Side-chain substitutions in a nanobody directed at a Listeria NEAT domain

The target is the NEAT domain of hemin/hemoglobin-binding protein 1 from Listeria monocytogenes.

Target sequence: LKDGTYSVDYTVIQGDSDSASMANDYFDKPATVTVNGGKSTVSLQVNHSKWITGLWVEGNAVSVTSKNASSDTRKVSFPVSTLSNPVNAKIKVDIDDDDLNYHHEYQIKLRFDEGSAKAL

Starting nanobody, numbered sequentially rather than by an antibody scheme: AVQLQASGGGFVQPGGSLRLSCAASGFTISPPVMGWFRQAPGKEREFVSAIGLSSGSTYYADSVKGRFTISRDNSKNTVYLQMNSLRAEDTATYYCAASYINLFDEENVAYWGQGTQVTVSS

Predicted structure:
């Protein structure tokens, strides 16, 4: 892609498969991708923000750029090494309540549909 | 207390059909994913199918794709597994399960139901 800002569709897939992950439902579509000097930075929104206590892309924790408490969402930003192959990521879910003590990490990949890119 | 109440198992001939139901109750925080595992005698418990309760997205193990259909009725907090074209290798105890992230691995399961037996035999 040329330098610029794009709306890009994506799917969250399983860490060990090309099939969609159940974690895909936590990720709102599309993503915004900014290309600058051949480097891509992705911005996207996750829902159930209170439960999603960690998100790492290519080993690095994502930057939180905004939160919306009323919709329980947040926007995150992170660099990616490529848009043409799935990008490794990890999601952490933590839920603590009187009857629930649920803490799990799950390996995922982000598969961007580069052909869906629309200049903004 | 959380309950996942599975029903609908039974004995059926090969090629037949059964419909499993799993009614959920007692959640303080409702899990967004429900589905089914199965365990045949002498085998490890394996993933069968799952559905995202909000999105309706469905997931199937390769061994059941095209034969099993998972669905939900959110007004009844119930998921269903329609099992068609049953084979002897589908014989197993079927367990309803719920999770907050995924059901591909049993280690991620937050809640298990009691099993219901499905037996496919001539």
């Amino acid at each position: 892609l040329k330098d610029g800002t794009y709306s890009v569709d994506y799917t969250v897939i399983q860490g060990d498969s090309d099939s969609a992950s159940m974690a895909n439902d936590y990720f709102d579509k599309p993503a915004t991708v900014t290309v600058n000097g051949g480097k891509s930075t992705v911005s996207l929104q996750v829902n159930h923000s209170k439960w999603i206590t960690g998100l790492w892309v290519e080993g690095n924790a994502v930057s939180v750029t905004s939160k919306n408490a009323s919709s329980d969402t947040r926007k995150v930003s992170f660099p990616v090494s490529t848009l043409s192959n799935p990008v490794n990521a990890k999601i952490k879910v933590d839920i603590d309540d009187d009857d629930l003590n649920y803490h799990h990490e799950y390996q995922i990949k982000l598969r961007f549909d580069e052909g869906s890119a629309k200049a903004l | 207390a959380v309950q996942l109440q599975a029903s609908g198992g039974g004995f059926v001939q090969p090629g037949g059909s059964l419909r499993l139901s799993c009614a959920a109750s007692g959640f303080t925080i409702s899990p967004p994913v429900m589905g089914w595992f199965r365990q045949a005698p002498g085998k490890e418990r394996e993933f069968v199918s799952a559905i995202g309760l909000s999105s309706g997205s469905t997931y199937y193990a390769d061994s059941v794709k095209g034969r099993f259909t998972i669905s939900r009725d959110n007004s009844k907090n119930t998921v269903y597994l329609q099992m068609n074209s049953l084979r002897a290798e589908d014989t197993a105890t079927y367990y309803c399960a719920a999770s907050y992230i995924n059901l591909f691995d049993e280690e991620n399961v937050a809640y298990w139901g009691q099993g219901t037996q499905v037996t496919v035999s001539s």

All structures and binding effects described here are computed predictions, not measurements.

The first trial applies Thr28→Arg + Ile101→Met + Phe104→Leu to the starting nanobody. Thr28, in CDR1, only grazes target Asp97 and Asp99. In CDR3, Ile101 rests against target Val93, Tyr102 and Tyr106, and Phe104 against target Gln14 and Met22. The modelled interface improves, and this design becomes the template, the best so far on which further substitutions are made. Arg28 forms salt bridges with target Asp97 and Asp98, Met101 exchanges target Tyr102 for Ala23, Tyr26 and Ile91, and Leu104 keeps its predecessor's partners. Pairing a positive charge with an acidic loop plausibly helps, although the three effects cannot be separated.

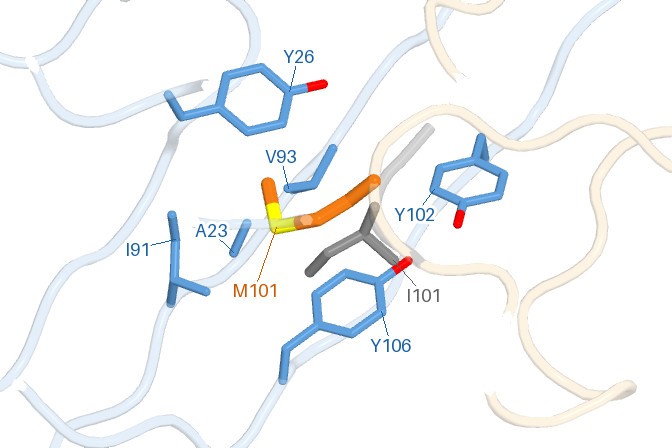
Ile101→Met, with the old side chain gray, the new one orange, and target Ala23, Tyr26, Ile91, Val93, Tyr102 and Tyr106 blue. Throughout, dashed lines are the polar contacts of just the one model drawn; the description keeps to bonds found in a majority of the models.

The second trial, Glu106→Arg, reverses the charge of a CDR3 residue that has no persistent contact with the target. Predicted binding is essentially unchanged, and the template stays. The arginine finds no steady partner either, which probably explains why its charge matters so little.

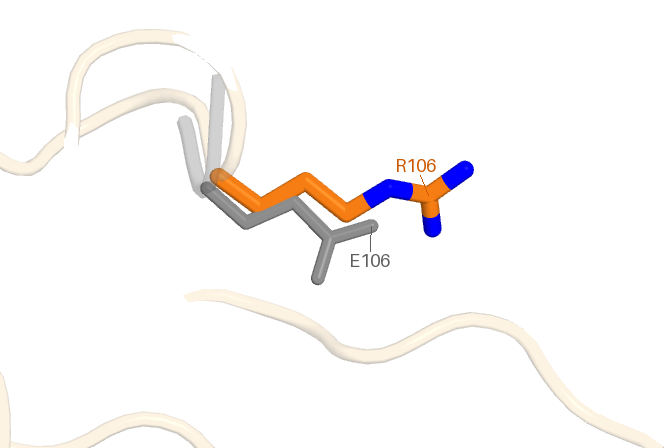
Glu106→Arg, with no target residue near enough to be drawn.

In the third trial, Leu103→Trp + Tyr111→Met replaces a leucine lying against target Met22 and a tyrosine that just brushes target Leu100. The pair is strongly disfavored by the calculation and is dropped. The nanobody can no longer be placed reliably, so no new contacts can be assigned. The indole may be too bulky for the space beside target Met22, but either substitution could be responsible.

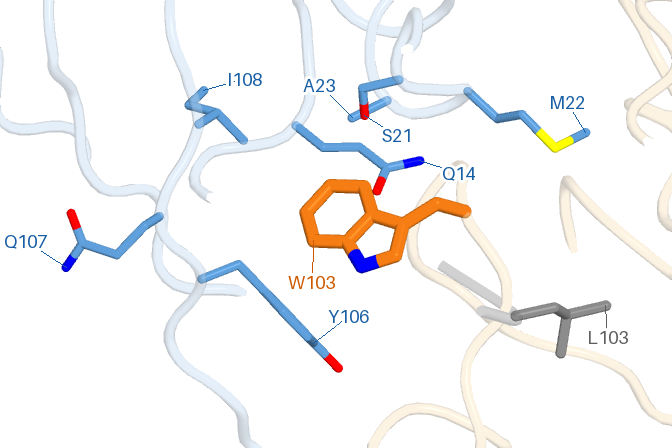
Leu103→Trp, with the old binder overlaid on the new pose, near target Gln14, Met22, Ala23 and Tyr106.

The fourth trial is Asn102→Pro + Ala110→Ser. These CDR3 residues each touch an aromatic ring, Asn102 that of target Tyr106 and Ala110 that of target Tyr102. The design comes out far behind in the prediction, and the template stands. Its position on the target is too uncertain for contacts to be read. Proline restricts the backbone and removes an amide hydrogen, while serine adds polarity at a nonpolar contact, and either might unsettle the loop.

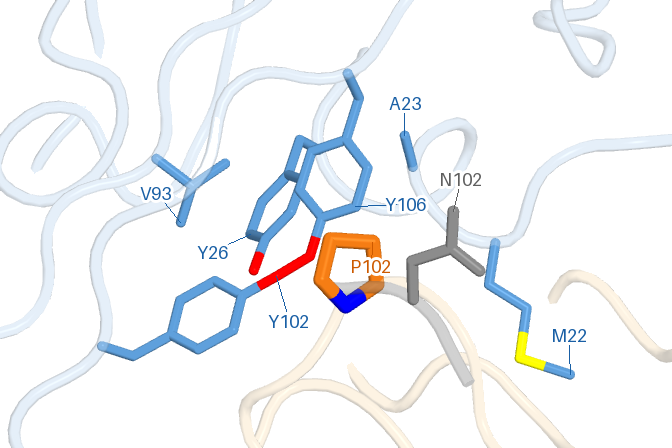
Asn102→Pro, shown with target Met22, Tyr26, Tyr102 and Tyr106.

The fifth trial makes the single substitution Asn108→Thr. The asparagine has a backbone hydrogen bond to target Tyr102, another hydrogen bond to target His104 and a contact with target Tyr106. The change is predicted to diminish binding and is not kept. Threonine preserves the backbone bond and touches both other residues, but no longer hydrogen-bonds to the histidine, and binder Ile29 loses contact with target Leu100. On this template, nothing appears to repay those losses.

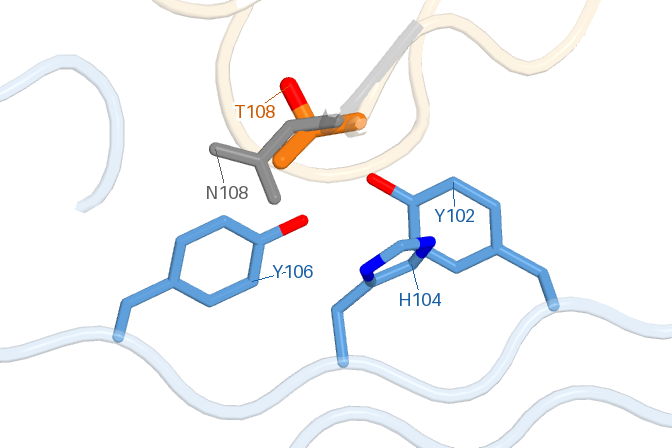
Asn108→Thr beside target Tyr102, His104 and Tyr106.

The sixth trial combines Gly52→His + Tyr100→Val. Gly52, in CDR2, scarcely reaches target Asp25. Binder Tyr100 makes a backbone hydrogen bond to target Tyr26 and sits among target Trp51, Ile95, Leu100 and Tyr102. The modelled interface deteriorates sharply, and both substitutions are discarded. Yet Val100 retains the same partners, and His52 adds hydrogen bonds to target Asp25 and the Met22 backbone, so the new contacts do not explain the result. Valine may fill the hydrophobic site poorly, or histidine may shift the nanobody, whose Ile29 parts from target Asp97 and Leu100.

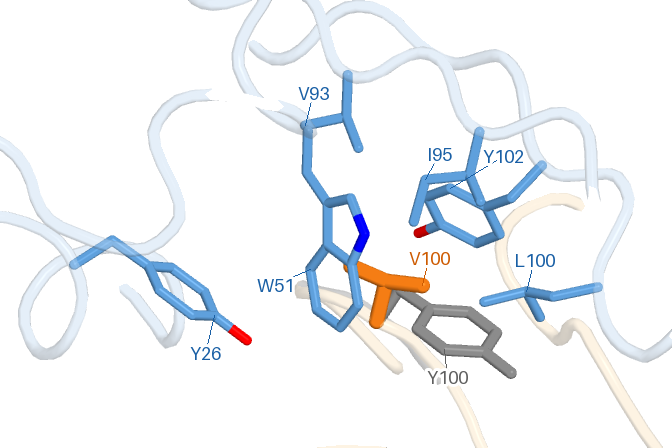
Tyr100→Val among target Tyr26, Trp51, Ile95, Leu100 and Tyr102.

The seventh trial, Leu104→Lys, alters a residue in contact with target Gln14 and Met22. It comes out slightly ahead in the prediction and becomes the template. Lys104 gives up the methionine contact but hydrogen-bonds to target Gln14 and forms a salt bridge with target Asp16. A long side chain with a charged tip seems to suit this polar patch a little better than leucine.

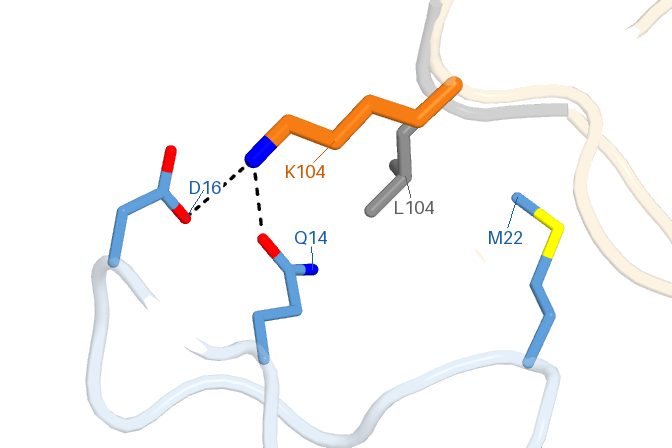
Leu104→Lys with target Gln14, Asp16 and Met22.

The eighth trial introduces Ser55→Val + Tyr59→Lys + Met101→Ala. In CDR2, Ser55 hydrogen-bonds to target Asp25, and Tyr59 covers target Ala20, Ser21 and Met22. Met101 reaches target Ala23, Tyr26, Ile91, Val93 and Tyr106. The combination is computed to be highly unfavorable and is set aside. Val55 touches the aspartate without bonding to it, Lys59 turns to target Gln14, and Ala101 reaches only target Tyr102 and Tyr106. Binder Phe47 and Ala50 also lose target Met22, although Val33 and Asn102 gain it. Thinner hydrophobic packing and the missing serine bond may share the blame.

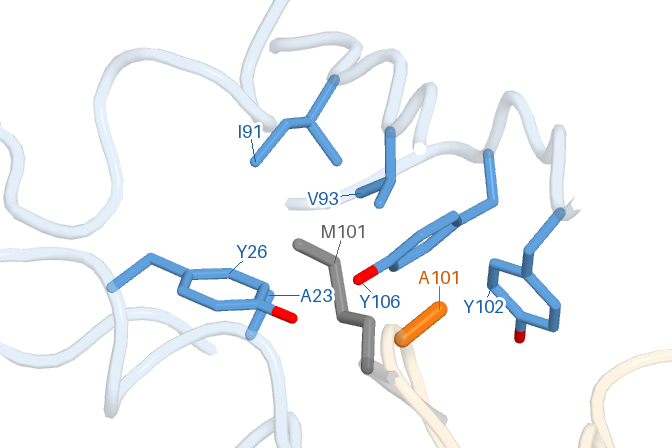
Met101→Ala among target Ala23, Tyr26, Ile91, Val93, Tyr102 and Tyr106.

The ninth trial is Arg28→Thr + Met101→Ile + Asn108→Thr. In the template, Arg28 pairs with target Asp97, Met101 occupies the hydrophobic site around target Val93, and Asn108 hydrogen-bonds to target Tyr102 and His104. The set is disfavored by the calculation, leaving the template in place. Thr28 offers a hydrogen bond instead of a salt bridge. Ile101 shifts its contacts toward target Tyr102 and His104, while Thr108 hydrogen-bonds to target Tyr106 instead of His104. Losing the charge pair is a plausible cost, but this trial does not isolate it.

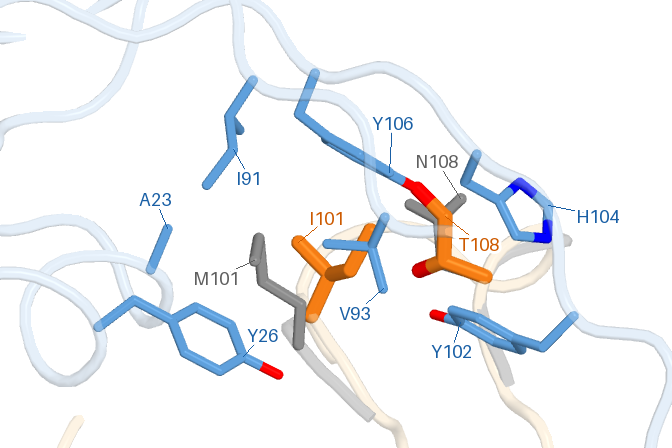
Met101→Ile + Asn108→Thr, with target Tyr26, Val93, Tyr102, His104 and Tyr106.

In the tenth trial, Ala110→Phe enlarges a residue whose methyl group lies by target Tyr102. This is predicted to diminish binding greatly, so alanine stays. No dependable arrangement of the complex emerges. The likeliest reading is that CDR3 approaches the tyrosine too closely here to admit another ring.

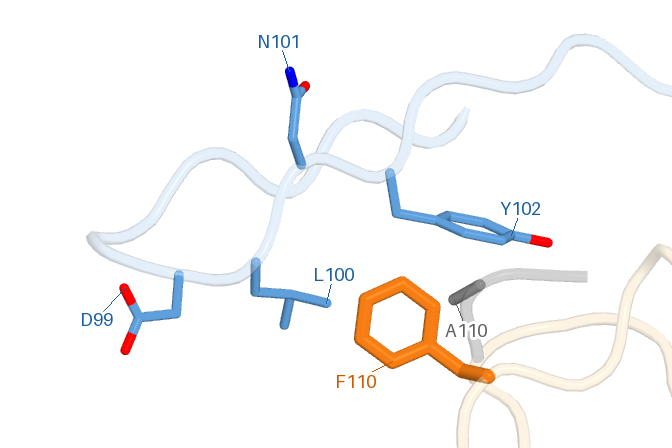
Ala110→Phe near target Asp99, Leu100, Asn101 and Tyr102.

The eleventh trial, Ser55→Ile, replaces the serine that hydrogen-bonds to target Asp25. The design comes out behind in the prediction and is not carried forward. Isoleucine merely leans on the aspartate, and binder Tyr59 loses target Ala20. The cost probably comes from putting hydrocarbon beside a carboxylate with no new polar interaction in return.

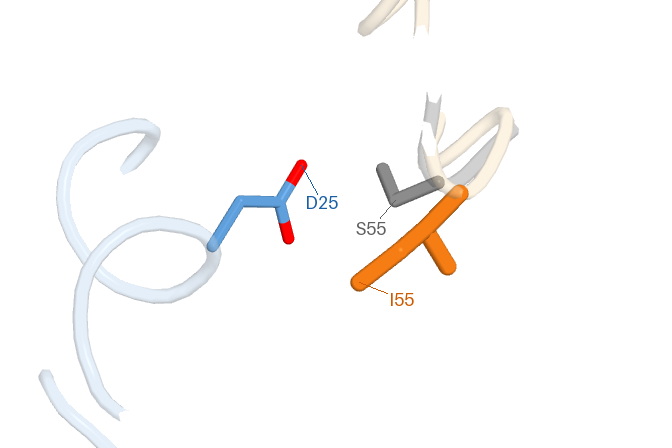
Ser55→Ile next to target Asp25.

The twelfth trial makes Asn102→Leu, where the asparagine lies against target Tyr106. The substitution is computed to be unfavorable, and the template is retained. Leucine keeps that contact. Elsewhere, binder Glu107 and Tyr111 gain interactions while Tyr59 and Lys104 lose some. These mixed changes give no clear explanation, though the polar amide may help to shape CDR3.

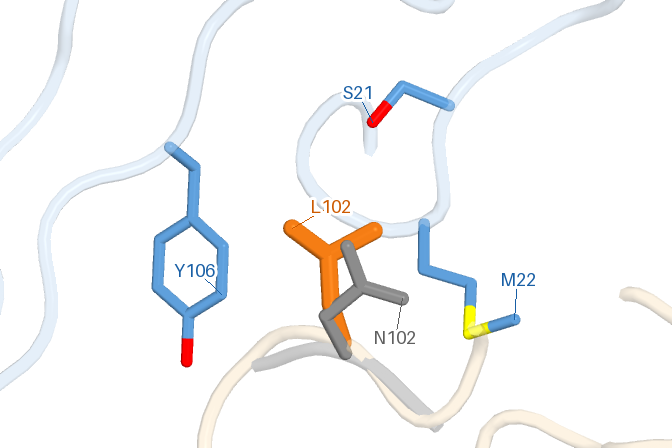
Asn102→Leu with target Ser21, Met22 and Tyr106.

The thirteenth trial pairs Val33→Phe + Met101→Ile. Val33, in CDR1, makes only glancing contact with target Met22, while Met101 spans target Ala23, Tyr26, Ile91, Val93 and Tyr106. Together the substitutions are predicted to boost binding, and both enter the template. Phe33 lies against target Met22, Asp25 and Tyr26, and Ile101 resumes its original contacts with target Val93, Tyr102 and Tyr106. The ring appears to fill space that valine leaves open, covering target Tyr26 as the methionine withdraws, so the two may be complementary.

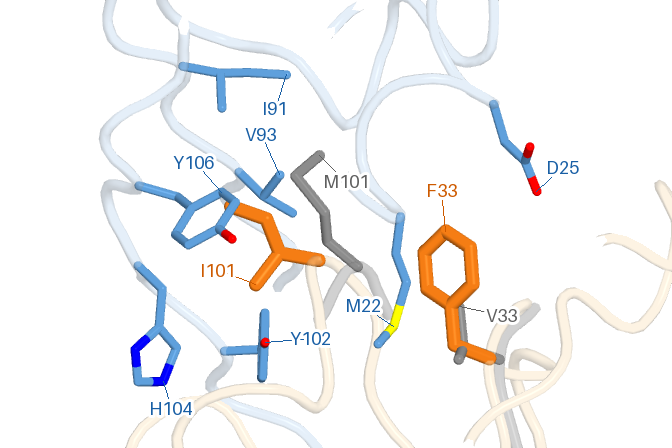
Val33→Phe + Met101→Ile, with target Met22, Asp25, Val93, Tyr102 and Tyr106.

The fourteenth trial applies Asn108→Thr to this template, in which the asparagine hydrogen-bonds to target Tyr102 and His104. The modelled interface improves, and threonine is adopted. It keeps the backbone bond to target Tyr102 and adds a contact with target Tyr106 that asparagine lacks in this setting. Binder Ile101 gains a backbone-to-backbone hydrogen bond with target Ala23 and a contact with His104, and binder Ile29 reaches target Ile95. The histidine hydrogen bond is lost, as are those from binder Ser99 to target Tyr102 and from binder Lys104 to target Gln14. The contrast with the fifth trial suggests that threonine pays only when its surroundings let the loops settle into compensating contacts.

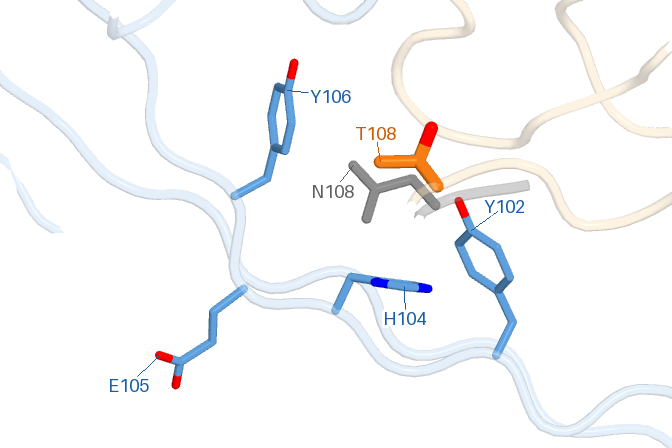
Asn108→Thr alongside target Tyr102, His104, Glu105 and Tyr106.

The fifteenth trial, Ser55→Arg, exchanges the hydrogen-bond partner of target Asp25. The design comes out about level in the prediction, and serine remains. Arginine lies along that aspartate and forms a salt bridge with target Asp28, while binder Asp105 comes near the like-charged target Asp16. The new charge pair may roughly offset this repulsion and the lost hydrogen bond.

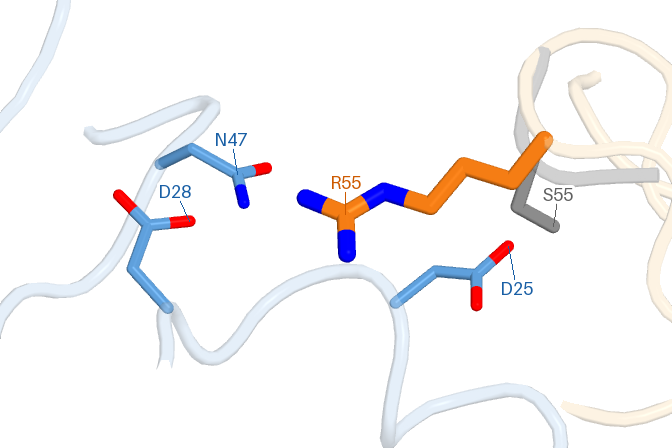
Ser55→Arg with target Asp25, Asp28 and Asn47.

The sixteenth trial, Tyr100→Phe, removes the hydroxyl from the ring lodged among target Trp51, Ile95, Leu100 and Tyr102. The calculation shows no clear preference, and tyrosine is kept. Phenylalanine holds the same neighbors and the backbone hydrogen bond to target Tyr26, though a few contacts lapse elsewhere. The hydroxyl therefore seems to contribute little.

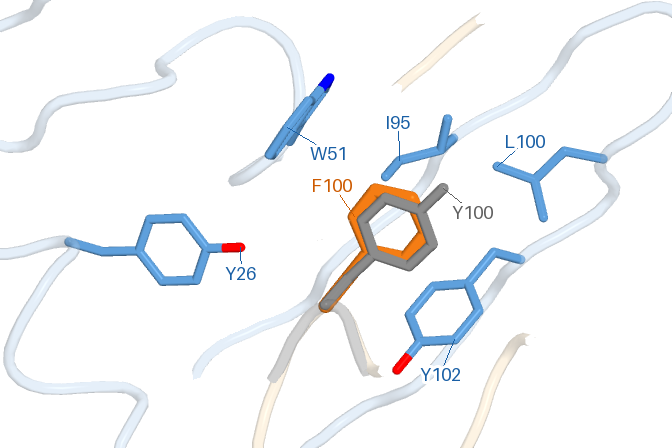
Tyr100→Phe among target Tyr26, Trp51, Ile95, Leu100 and Tyr102.

The best design is that of the fourteenth trial, which differs from the start by Thr28→Arg + Val33→Phe + Phe104→Lys + Asn108→Thr. It comes out far ahead of the starting nanobody in the prediction, with a confidently modelled interface.

Final sequence: AVQLQASGGGFVQPGGSLRLSCAASGFRISPPFMGWFRQAPGKEREFVSAIGLSSGSTYYADSVKGRFTISRDNSKNTVYLQMNSLRAEDTATYYCAASYINLKDEETVAYWGQGTQVTVSS

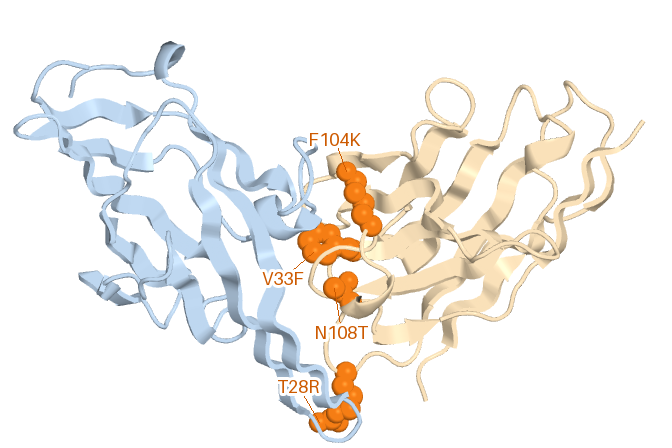
The whole final complex, with the target pale blue, the binder pale orange and the side chains that differ from the start as orange spheres.

For this target, the predictions favor a hydrophobic CDR3 core bordered by polar contacts. Binder position 100 accepts tyrosine or phenylalanine against target Trp51, Ile95, Leu100 and Tyr102, and position 101 carries isoleucine or methionine against target Val93 and Tyr106 in every favored design. In the best model, binder Phe33, Phe47, Ala50, Tyr59 and Leu103 gather around target Met22. At the edges, the favored designs place Arg28 by target Asp97 and Asp98 and keep a polar residue at 55 near target Asp25. Lysine at 104 brings a slight predicted gain, although its salt bridge is absent from the final model. Position 108 supplies a backbone bond to target Tyr102, and the choice there between asparagine and threonine depends on the rest of the binder.

The predictions argue against a bulky ring at binder position 110, a branched hydrocarbon at 55 and leucine in place of Asn102. Proline at 102, tryptophan at 103, histidine at 52, lysine at 59 and small side chains at 100 or 101 also call for caution, although each is seen only within a disfavored combination.